# Antibody changes against a phosphopantetheine-binding protein

The target is a phosphopantetheine-binding protein from Actinomycetes, perhaps one domain of it (its residues carry no prefix): MNREQTVEHIRVALSKVLDREIAQLSEDVRLVEDLSLDSTSVIELLMALEDIMGVELDVEDLQPEVFETVASLADYLVT

The starting antibody Fv, with heavy (H:) and light (L:) chains each numbered sequentially: VH: EVQLVESGGGLVQPGGSLRLSCAASGFTSKLDTAHWVRQAPGKGLEWVASIFSFLDMKYYADSVKGRFTISADTSKNTAYLQMNSLRAEDTAVYYCARVVTKLAFEYWGQGTLVTVSS VL: DIQMTQSPSSLSASVGDRVTITCRASQSIRDHLAWYQQKPGKAPKLLIYSADNLDSGVPSRFSGSRSGTDFTLTISSLQPEDFATYYCQQYNSYPWTFGQGTKVEIK

In silico complex, binder last:
């Protein structure tokens, strides 16, 4: 549950979903506005994170604010 | 048992309005999505609109933008399609559908017929 | 917009035949391709997602494959319940689009 590891998982998952290498990922990056994710990309991102982290994510508290930034997604994943 | 049930179809004059409903039951997933796909008589399938409530995202086909509004009431497990300024070419069976983790339309309702005719 | 060109528009076949339906995307859609079966008066039913994954409960005689922007649905041995119209659909980019359909009829 290390936050630094969590952000690294997000970086790897985003690189896979966007089909390009993301070398550095700031926590203030906006998933929709900066990376142009759409609904399909976000679902793919969740699936990639489950695969990378080796867990089934609890989607019970999923809200739009979770996907605002890398930071908000990391906050969700750490809990 | 997963179930989607559409309602609200009927006969309406050009320029009129209808509101379609899609009631969902039996879903264990909290990925709250709803989609409308239509099929004109004797024709193929056409995607109309999608809502991803858990992302606050909506998408529309160009043919319906500005005339149709998709919405959802998650407390009632119900999605809606408000259809305004209806045209003869909107005549179709309207299906509601759900996307979960397969990203394709995994679940479909039985459809409701909308007929736009003078 | 991504156009999905499906062929043939219709075909006649006998029970036991191998049936192949193709779908070509006008640009790359990766593996974001689904196949649906629709019988008269019924809603479509998902057969295949992600180009080659069978949906739960779909008989193993159905299979999908991809070569670039060309996608294929194969029914290895056609059964009486397989006479229907088949549609491909891309979900890579909005607007999501369907092929025009392939009607499979009894010879």
């Amino acid at each position: 549950m290390n936050r630094e590891q969590t952000v690294e998982h997000i970086r790897v998952a985003l690189s896979k979903v966007l089909d390009r290498e993301i070398a550095q990922l700031s926590e203030d990056v906006r998933l929709v506005e900066d990376l142009s994710l759409d609904s399909t990309s976000v679902i793919e991102l969740l699936m990639a994170l489950e695969d990378i982290m080796g867990v089934e994510l609890d989607v019970e508290d999923l809200q739009p604010e979770v996907f605002e930034t890398v930071a908000s997604l990391a906050d969700y994943l750490v809990t | 048992e997963v179930q989607l049930v559409e309602s609200g179809g009927g006969l309406v004059q050009p320029g009129g309005s209808l509101r379609l409903s899609c009631a969902a039951s039996g879903f264990t997933s909290k990925l709250d999505t709803a989609h409308w796909v239509r099929q004109a008589p004797g024709k193929g399938l056409e995607w109309v609109a999608s809502i991803f409530s858990f992302l606050d995202m909506k998408y529309y086909a160009d043919s319906v933008k500005g005339r149709f509004t998709i919405s959802a009431d998650t407390s009632k497990n119900t999605a809606y399609l408000q259809m305004n300024s209806l045209r003869a070419e909107d005549t179709a069976v309207y299906y509601c559908a759900r996307v979960v983790t397969k990203l394709a339309f995994e679940y479909w309702g039985q459809g409701t017929l909308v007929t736009v005719s003078s | 917009d991504i156009q999905m060109t499906q062929s043939p528009s219709s075909l006649s076949a006998s029970v036991g035949d191998r049936v192949t339906i193709t779908c070509r995307a006008s640009q790359s859609i990766r593996d974001h391709l689904a196949w649906y079966q629709q019988k008269p008066g019924k809603a479509p039913k998902l057969l295949i997602y992600s180009a080659d994954n069978l949906d739960s409960g779909v008989p193993s005689r159905f299979s999908g494959s991809r070569s670039g922007t060309d996608f294929t649905l194969t029914i290895s041995s056609l059964q009486p319940e397989d006479f229907a119209t088949y549609y491909c659909q891309q979900y890579n980019s909005y607007p999501w689009t369907f092929g025009q359909g392939t009607k499979v009829e009894i010879k």

All structures and shifts in binding here are computed predictions, unconfirmed by measurement.

## Trial 1: H:p.Leu55Glu/L:p.Tyr94Trp

If we make these changes, do we lose affinity?

Prediction: Yes, affinity falls, so the starting design remains the current lead. H:Leu55 in CDR-H2 rests against Ser39, Val42 and Phe67. Glutamate hydrogen-bonds to Ser39 but leaves the two hydrophobic residues, probably a poor exchange. In CDR-L3, L:Trp94 bonds to Asp38 where tyrosine bonded to Ser39.

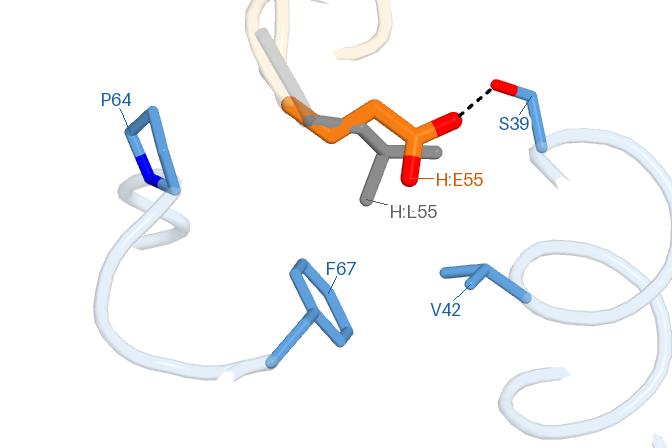
H:p.Leu55Glu near Ser39, Val42, Pro64 and Phe67, with the old side chain gray, the new one orange and target residues blue. Only one of the repeated predictions is pictured each time, with dashes for its possible hydrogen bonds; a bond that most other predictions lack is treated as absent in the text.

## Trial 2: H:p.Phe52Ile/L:p.Tyr94Phe

Would this pair disrupt binding to the target?

Prediction: Yes, binding is disrupted, and we drop the pair. H:Phe52 in CDR-H2 spans Ser39 and Ile43 on a target helix, whereas isoleucine reaches only Ile43. L:Phe94 lacks the hydroxyl needed to bond with Ser39. The pose shifts, and H:Tyr59 also loses its bond to the Ser39 backbone.

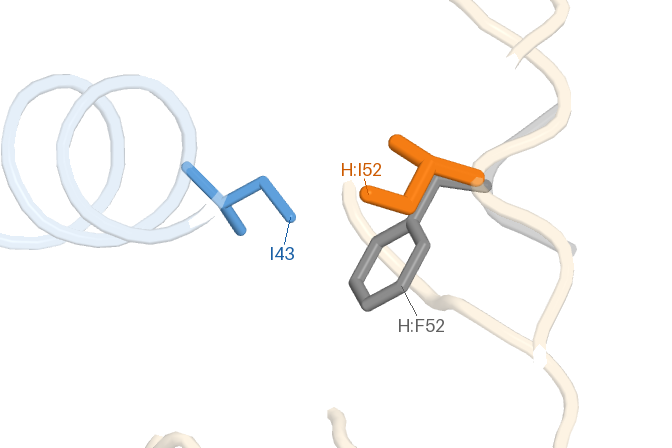
H:p.Phe52Ile near Ile43, with the old binder laid onto the new pose.

## Trial 3: H:p.Phe52Arg/L:p.Tyr94Leu

Are these changes worth making?

Prediction: Probably not; binding drops sharply, and the current lead stands. No reliable complex emerges, so the new contacts are unknown. Arginine may be unwelcome beside hydrophobic Ile43, and leucine cannot replace the tyrosine's hydrogen bond to Ser39.

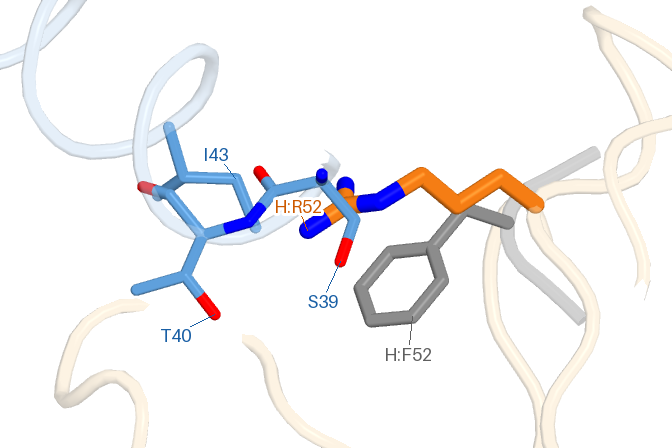
H:p.Phe52Arg near Ser39, Thr40 and Ile43, with the variant laid onto the earlier design's pose.

## Trial 4: H:p.Phe52Tyr/L:p.Trp96Ser

How would you characterise this pair's effect on binding?

Prediction: Very unfavourable; binding suffers badly, and neither change stays. The antibody cannot be placed with confidence. The added hydroxyl may crowd the helix at Ser39 and Ile43. L:Trp96 only grazes Thr40, but its large ring could support the neighbouring loops as serine cannot.

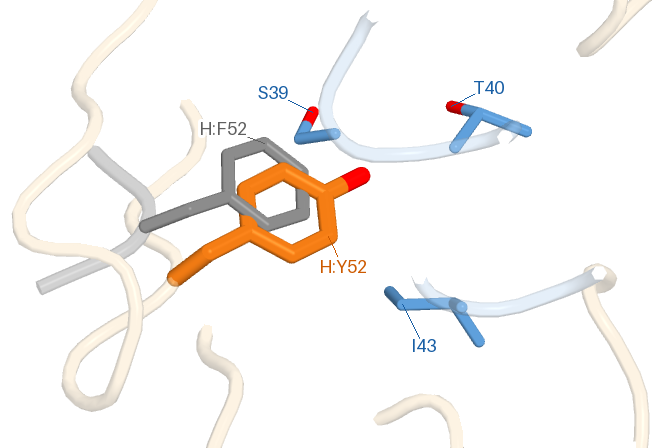
H:p.Phe52Tyr near Ser39, Thr40 and Ile43.

## Trial 5: H:p.Leu55Phe/H:p.Leu103His

Which word fits this variant's binding, stronger or weaker?

Prediction: Much weaker, so we keep the current lead. H:Leu55 meets Ser39, Val42 and Phe67, while H:Leu103 in CDR-H3 lies along Thr40, Ile43 and Glu44. Rigid rings may fit these surfaces poorly, though the variant's pose is too uncertain to tell.

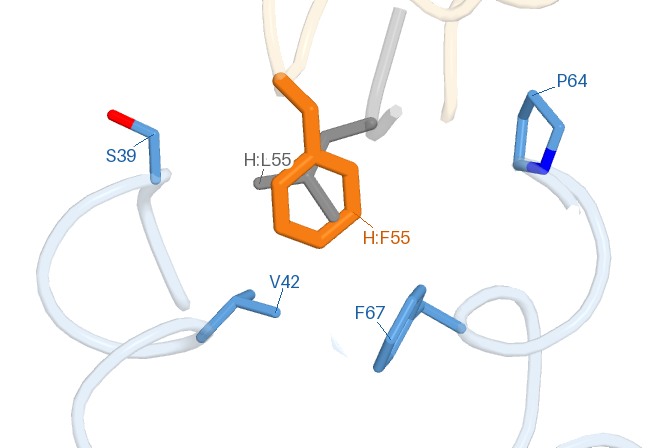
H:p.Leu55Phe near Ser39, Val42, Pro64 and Phe67.

## Trial 6: L:p.Tyr91Lys/L:p.Tyr94Asn

Do these changes cost us anything in binding?

Prediction: Yes, much binding is lost, and both are discarded. L:Tyr91 brushes Thr40 and L:Tyr94 bonds to Ser39, but their replacements yield no dependable pose. Removing both aromatic rings may unsettle CDR-L3, and asparagine may be too short to reach Ser39.

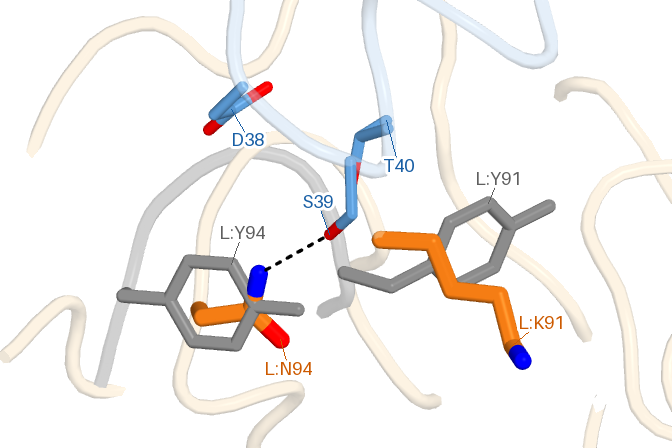
L:p.Tyr91Lys/L:p.Tyr94Asn near Asp38, Ser39 and Thr40.

## Trial 7: H:p.Tyr59His/H:p.Leu103Thr

If we make this pair, does affinity drop?

Prediction: No, we gain affinity, and this becomes the current lead. Histidine gives up the tyrosine's bond to the Ser39 backbone, and threonine keeps Thr40 and Ile43 but loses Glu44. Those losses do not explain a gain. It may arise elsewhere: in CDR-H1, H:Lys30 now bonds to the Leu62 backbone and H:Leu31 meets Val59, while H:Phe52 trades Ile43 for Val42.

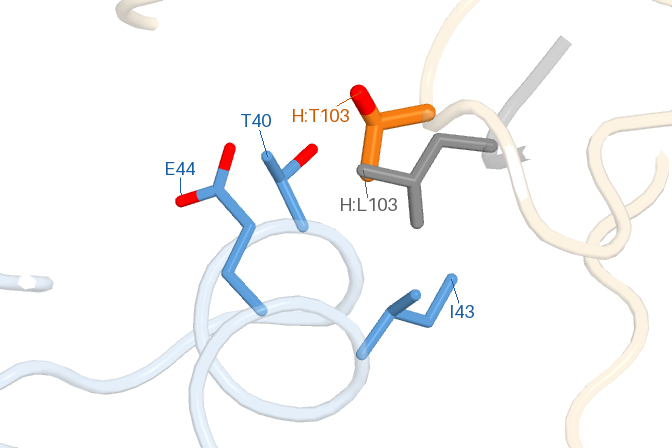
H:p.Leu103Thr near Thr40, Ile43 and Glu44.

## Trial 8: H:p.Lys30Phe/H:p.Val100Arg

Would these changes disrupt binding?

Prediction: Yes, severely, so the current lead stays. H:Lys30 lies against Val59 and Glu60 and hydrogen-bonds to the backbones of Glu60 and Leu62. Phenylalanine has no side-chain donor and keeps only Val59, a plausible source of the loss. In CDR-H3, H:Val100 skims Ile43, while arginine finds no stable partner.

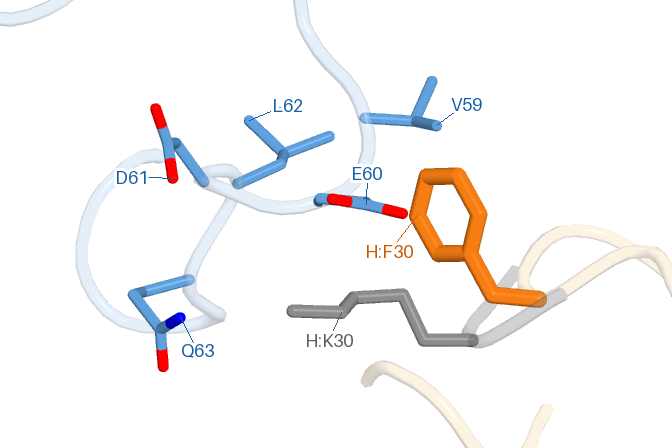
H:p.Lys30Phe near Val59, Glu60, Asp61, Leu62 and Gln63.

## Trial 9: H:p.Phe54Ile/L:p.Tyr94Asp

Is this pair worth trying in the binder?

Prediction: Probably not; binding falls, and we leave the pair behind. H:Phe54 in CDR-H2 covers Leu62, Gln63, Pro64 and Phe67, where a target loop meets a helix. Isoleucine retains only Leu62. L:Asp94 loses the tyrosine's light touch on Asp38 and Ser39, and its charge probably sits poorly near Asp38.

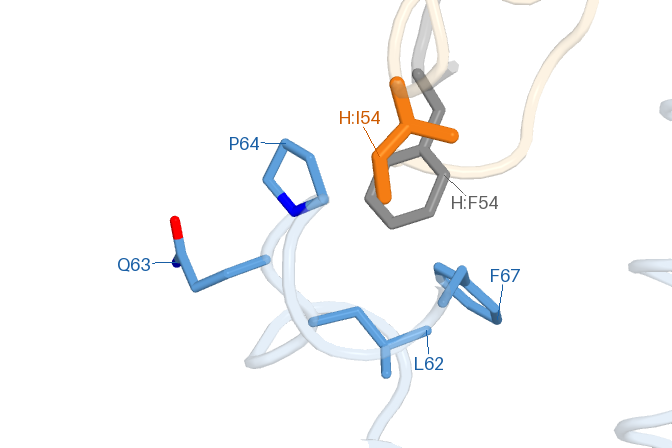
H:p.Phe54Ile near Leu62, Gln63, Pro64 and Phe67.

## Trial 10: H:p.His59Tyr/H:p.Thr101Glu

What effect do these changes have on binding?

Prediction: A favourable one; binding improves, and this is now the current lead. Where histidine had no lasting contact, the longer tyrosine leans on Asp38 and restores the bond to the Ser39 backbone. Position H:101 in CDR-H3 only grazes Met47 before and after. Tyrosine offers the visible explanation, but neither change is tested alone.

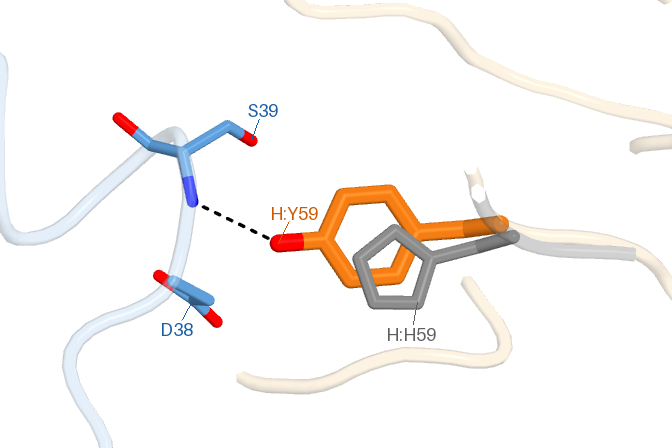
H:p.His59Tyr near Asp38 and Ser39.

## Trial 11: H:p.Phe52Leu/H:p.Phe54Leu

Does this variant bind more strongly or more weakly?

Prediction: More weakly, so both phenylalanines stay. The leucines keep the same partners: Ser39 and Val42 for H:52, and Leu62, Gln63, Pro64 and Phe67 for H:54. Smaller side chains may fill the space less well together. H:Lys30 also loses its hold on Val59, backbone bond included.

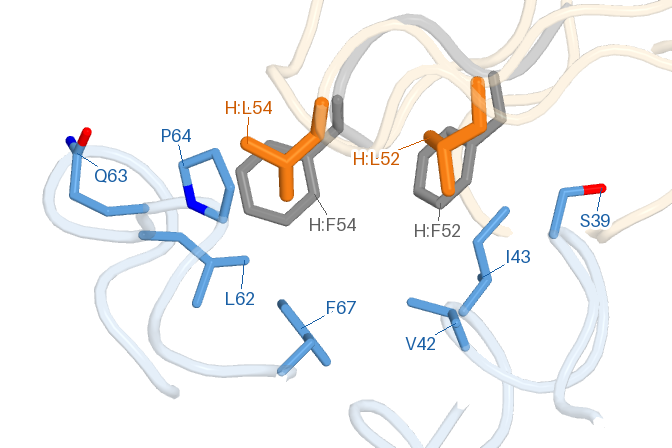
H:p.Phe52Leu/H:p.Phe54Leu near Ser39, Val42, Ile43, Leu62, Gln63, Pro64 and Phe67.

## Trial 12: H:p.Phe54Leu/L:p.Asp52Ser

Does this pair cost us any binding?

Prediction: No cost; binding roughly holds, and the current lead is unchanged. H:Leu54 keeps Leu62, Pro64 and Phe67 but misses Gln63, and H:Lys30 again loses Val59. Position L:52 in CDR-L2 has no steady contact either way. Leucine thus seems tolerable at H:54, which hints that H:Leu52 was the larger problem in trial 11.

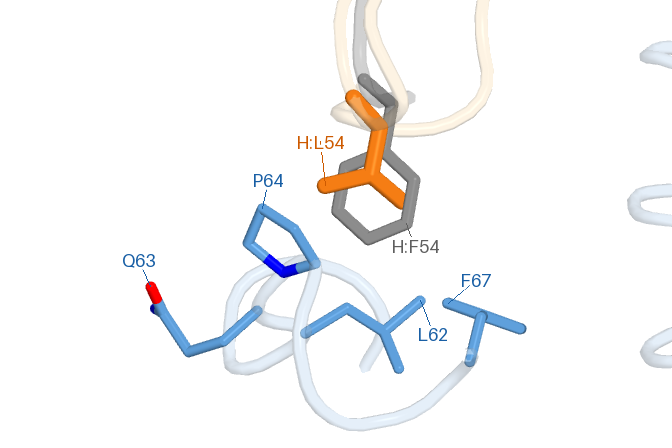
H:p.Phe54Leu near Leu62, Gln63, Pro64 and Phe67.

## Trial 13: H:p.Phe54Tyr/L:p.Tyr91Met

If we make these changes, do we give up affinity?

Prediction: Yes, affinity falls steeply, and neither is kept. No trustworthy pose is found. A hydroxyl may not fit where H:Phe54 meets Leu62, Pro64 and Phe67. Alternatively, L:Tyr91 may matter structurally despite its faint contact with Thr40, since it was also replaced in the large loss of trial 6.

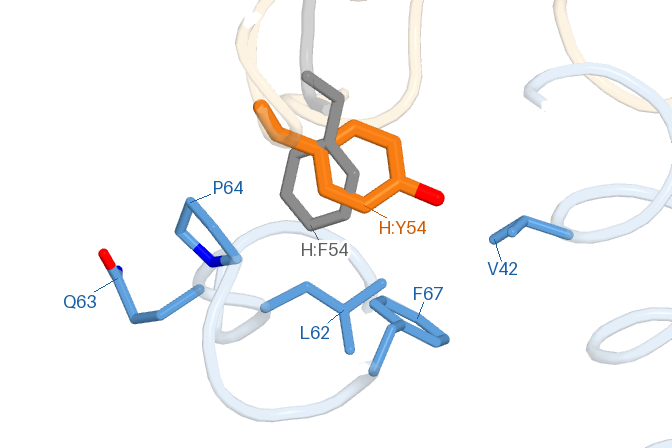
H:p.Phe54Tyr near Val42, Leu62, Gln63, Pro64 and Phe67.

## Trial 14: H:p.Ala34Ser/H:p.Thr103Leu

Would this pair disturb binding to the target?

Prediction: No, it enhances binding and becomes the current lead. Threonine at H:103 now touches only Thr40, whereas the longer leucine extends along the helix to Ile43 and Glu44. H:Lys30 also settles against Leu62. Position H:34 in CDR-H1 makes no steady contact as alanine or serine, so any contribution from it is presumably indirect.

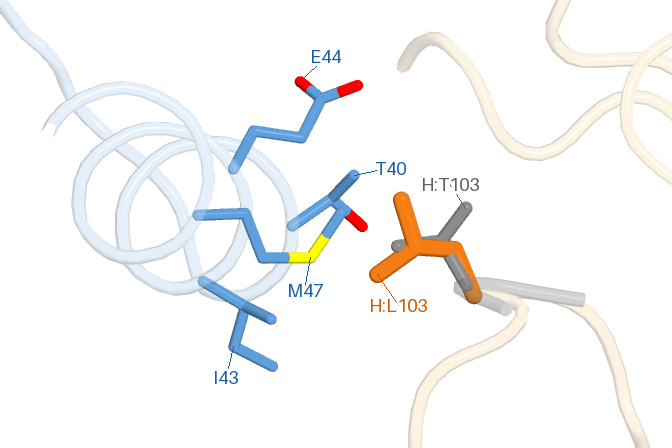
H:p.Thr103Leu near Thr40, Ile43, Glu44 and Met47.

## Trial 15: H:p.Phe54Leu/L:p.Tyr94Glu

Are these changes worth adopting?

Prediction: Probably not; binding declines, and the current lead holds. L:Tyr94 rests on Asp38 and bonds to Ser39, whereas glutamate puts a negative charge close to Asp38. H:Leu54 loses Gln63 and Phe67. Since that leucine was tolerated in trial 12, repulsion is the likelier cause, despite a new salt bridge between L:Arg30 and Glu44.

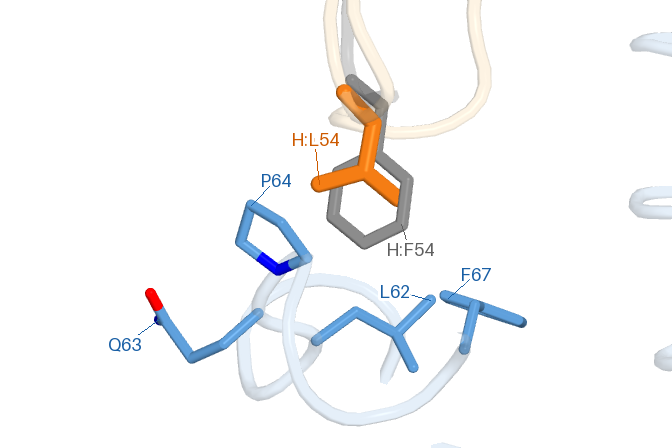
H:p.Phe54Leu near Leu62, Gln63, Pro64 and Phe67.

## Trial 16: H:p.Tyr59Gln/H:p.Leu103Thr

How would you describe this pair's effect on binding?

Prediction: Unfavourable; binding suffers, and we set the pair aside. Glutamine loses Asp38 and the Ser39 backbone bond, and threonine loses Glu44. Similar losses accompanied a gain in trial 7, so context seems to matter. There H:Lys30 gained a bond to Leu62; here it stops resting on Leu62, and H:Leu55 leaves Val42.

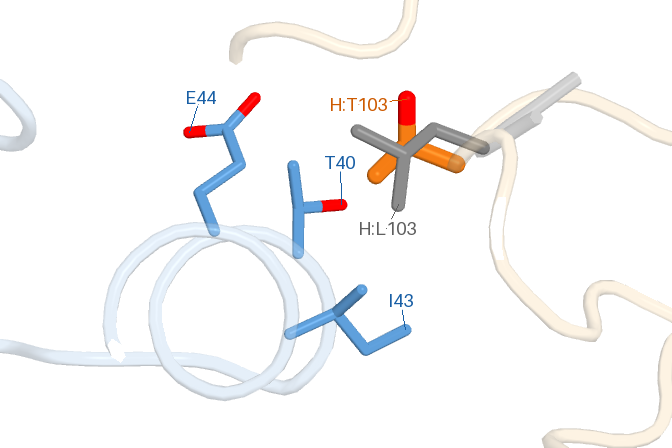
H:p.Leu103Thr near Thr40, Ile43 and Glu44.

## Trial 17: H:p.Thr33Met/H:p.Leu55Phe

Is this variant's binding stronger or weaker?

Prediction: Much weaker, so neither change carries forward. H:Phe55 keeps the leucine's partners Val42, Pro64 and Phe67 and adds Val32. In CDR-H1, H:Met33 presses on Ser39, which threonine only brushed. These contacts do not explain the loss. Crowding is possible, and H:Phe55 also featured in the large drop of trial 5.

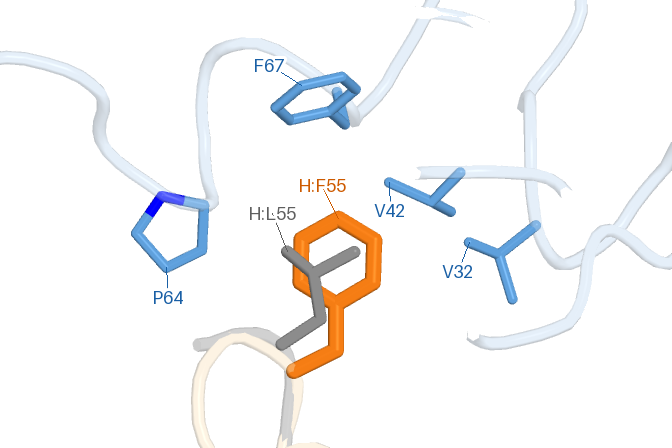
H:p.Leu55Phe near Val32, Val42, Pro64 and Phe67.

## The best design and what the target favours

The best design overall comes from trial 14: VH: EVQLVESGGGLVQPGGSLRLSCAASGFTSKLDTSHWVRQAPGKGLEWVASIFSFLDMKYYADSVKGRFTISADTSKNTAYLQMNSLRAEDTAVYYCARVVEKLAFEYWGQGTLVTVSS VL: DIQMTQSPSSLSASVGDRVTITCRASQSIRDHLAWYQQKPGKAPKLLIYSADNLDSGVPSRFSGSRSGTDFTLTISSLQPEDFATYYCQQYNSYPWTFGQGTKVEIK

Its modelled interface is confident, and it is predicted to bind far better than the start. Because H:Tyr59 and H:Leu103 were restored, only H:p.Ala34Ser/H:p.Thr101Glu remain. Neither makes a firm target contact, so direct contacts do not explain their contribution.

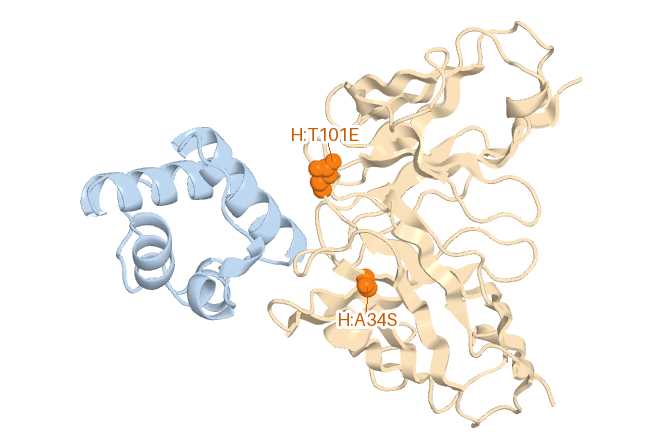
The whole final complex, with the target pale blue, the binder pale orange and side chains that differ from the start as orange spheres.

The predictions favour a hydrophobic centre: H:Phe52 against Ser39 and Val42, H:Phe54 over Leu62, Gln63, Pro64 and Phe67, and H:Leu55 against Val42, Pro64 and Phe67. Leucine can be tolerated at H:54. H:Leu31 covers Val59 and Leu62, H:Met57 meets Val32, Asp38 and Ser39, and H:Leu103 follows the helix from Thr40 to Glu44, although threonine can serve there in some settings.

Around that centre, they favour hydrogen-bond donors with enough reach: H:Lys30 for the backbones of Val59, Glu60 and Leu62, and H:Tyr59 and L:Tyr94 for Ser39, with their rings against Asp38. L:His32 bonds to Glu44 and L:Arg30 to the Val17 backbone, though neither was varied.

They argue against acidic residues at L:94, charge or extra bulk at H:52 and H:55, tyrosine at H:54, and removing H:Lys30, L:Tyr91 or L:Trp96. Every change came paired with another, so each of these preferences is an inference.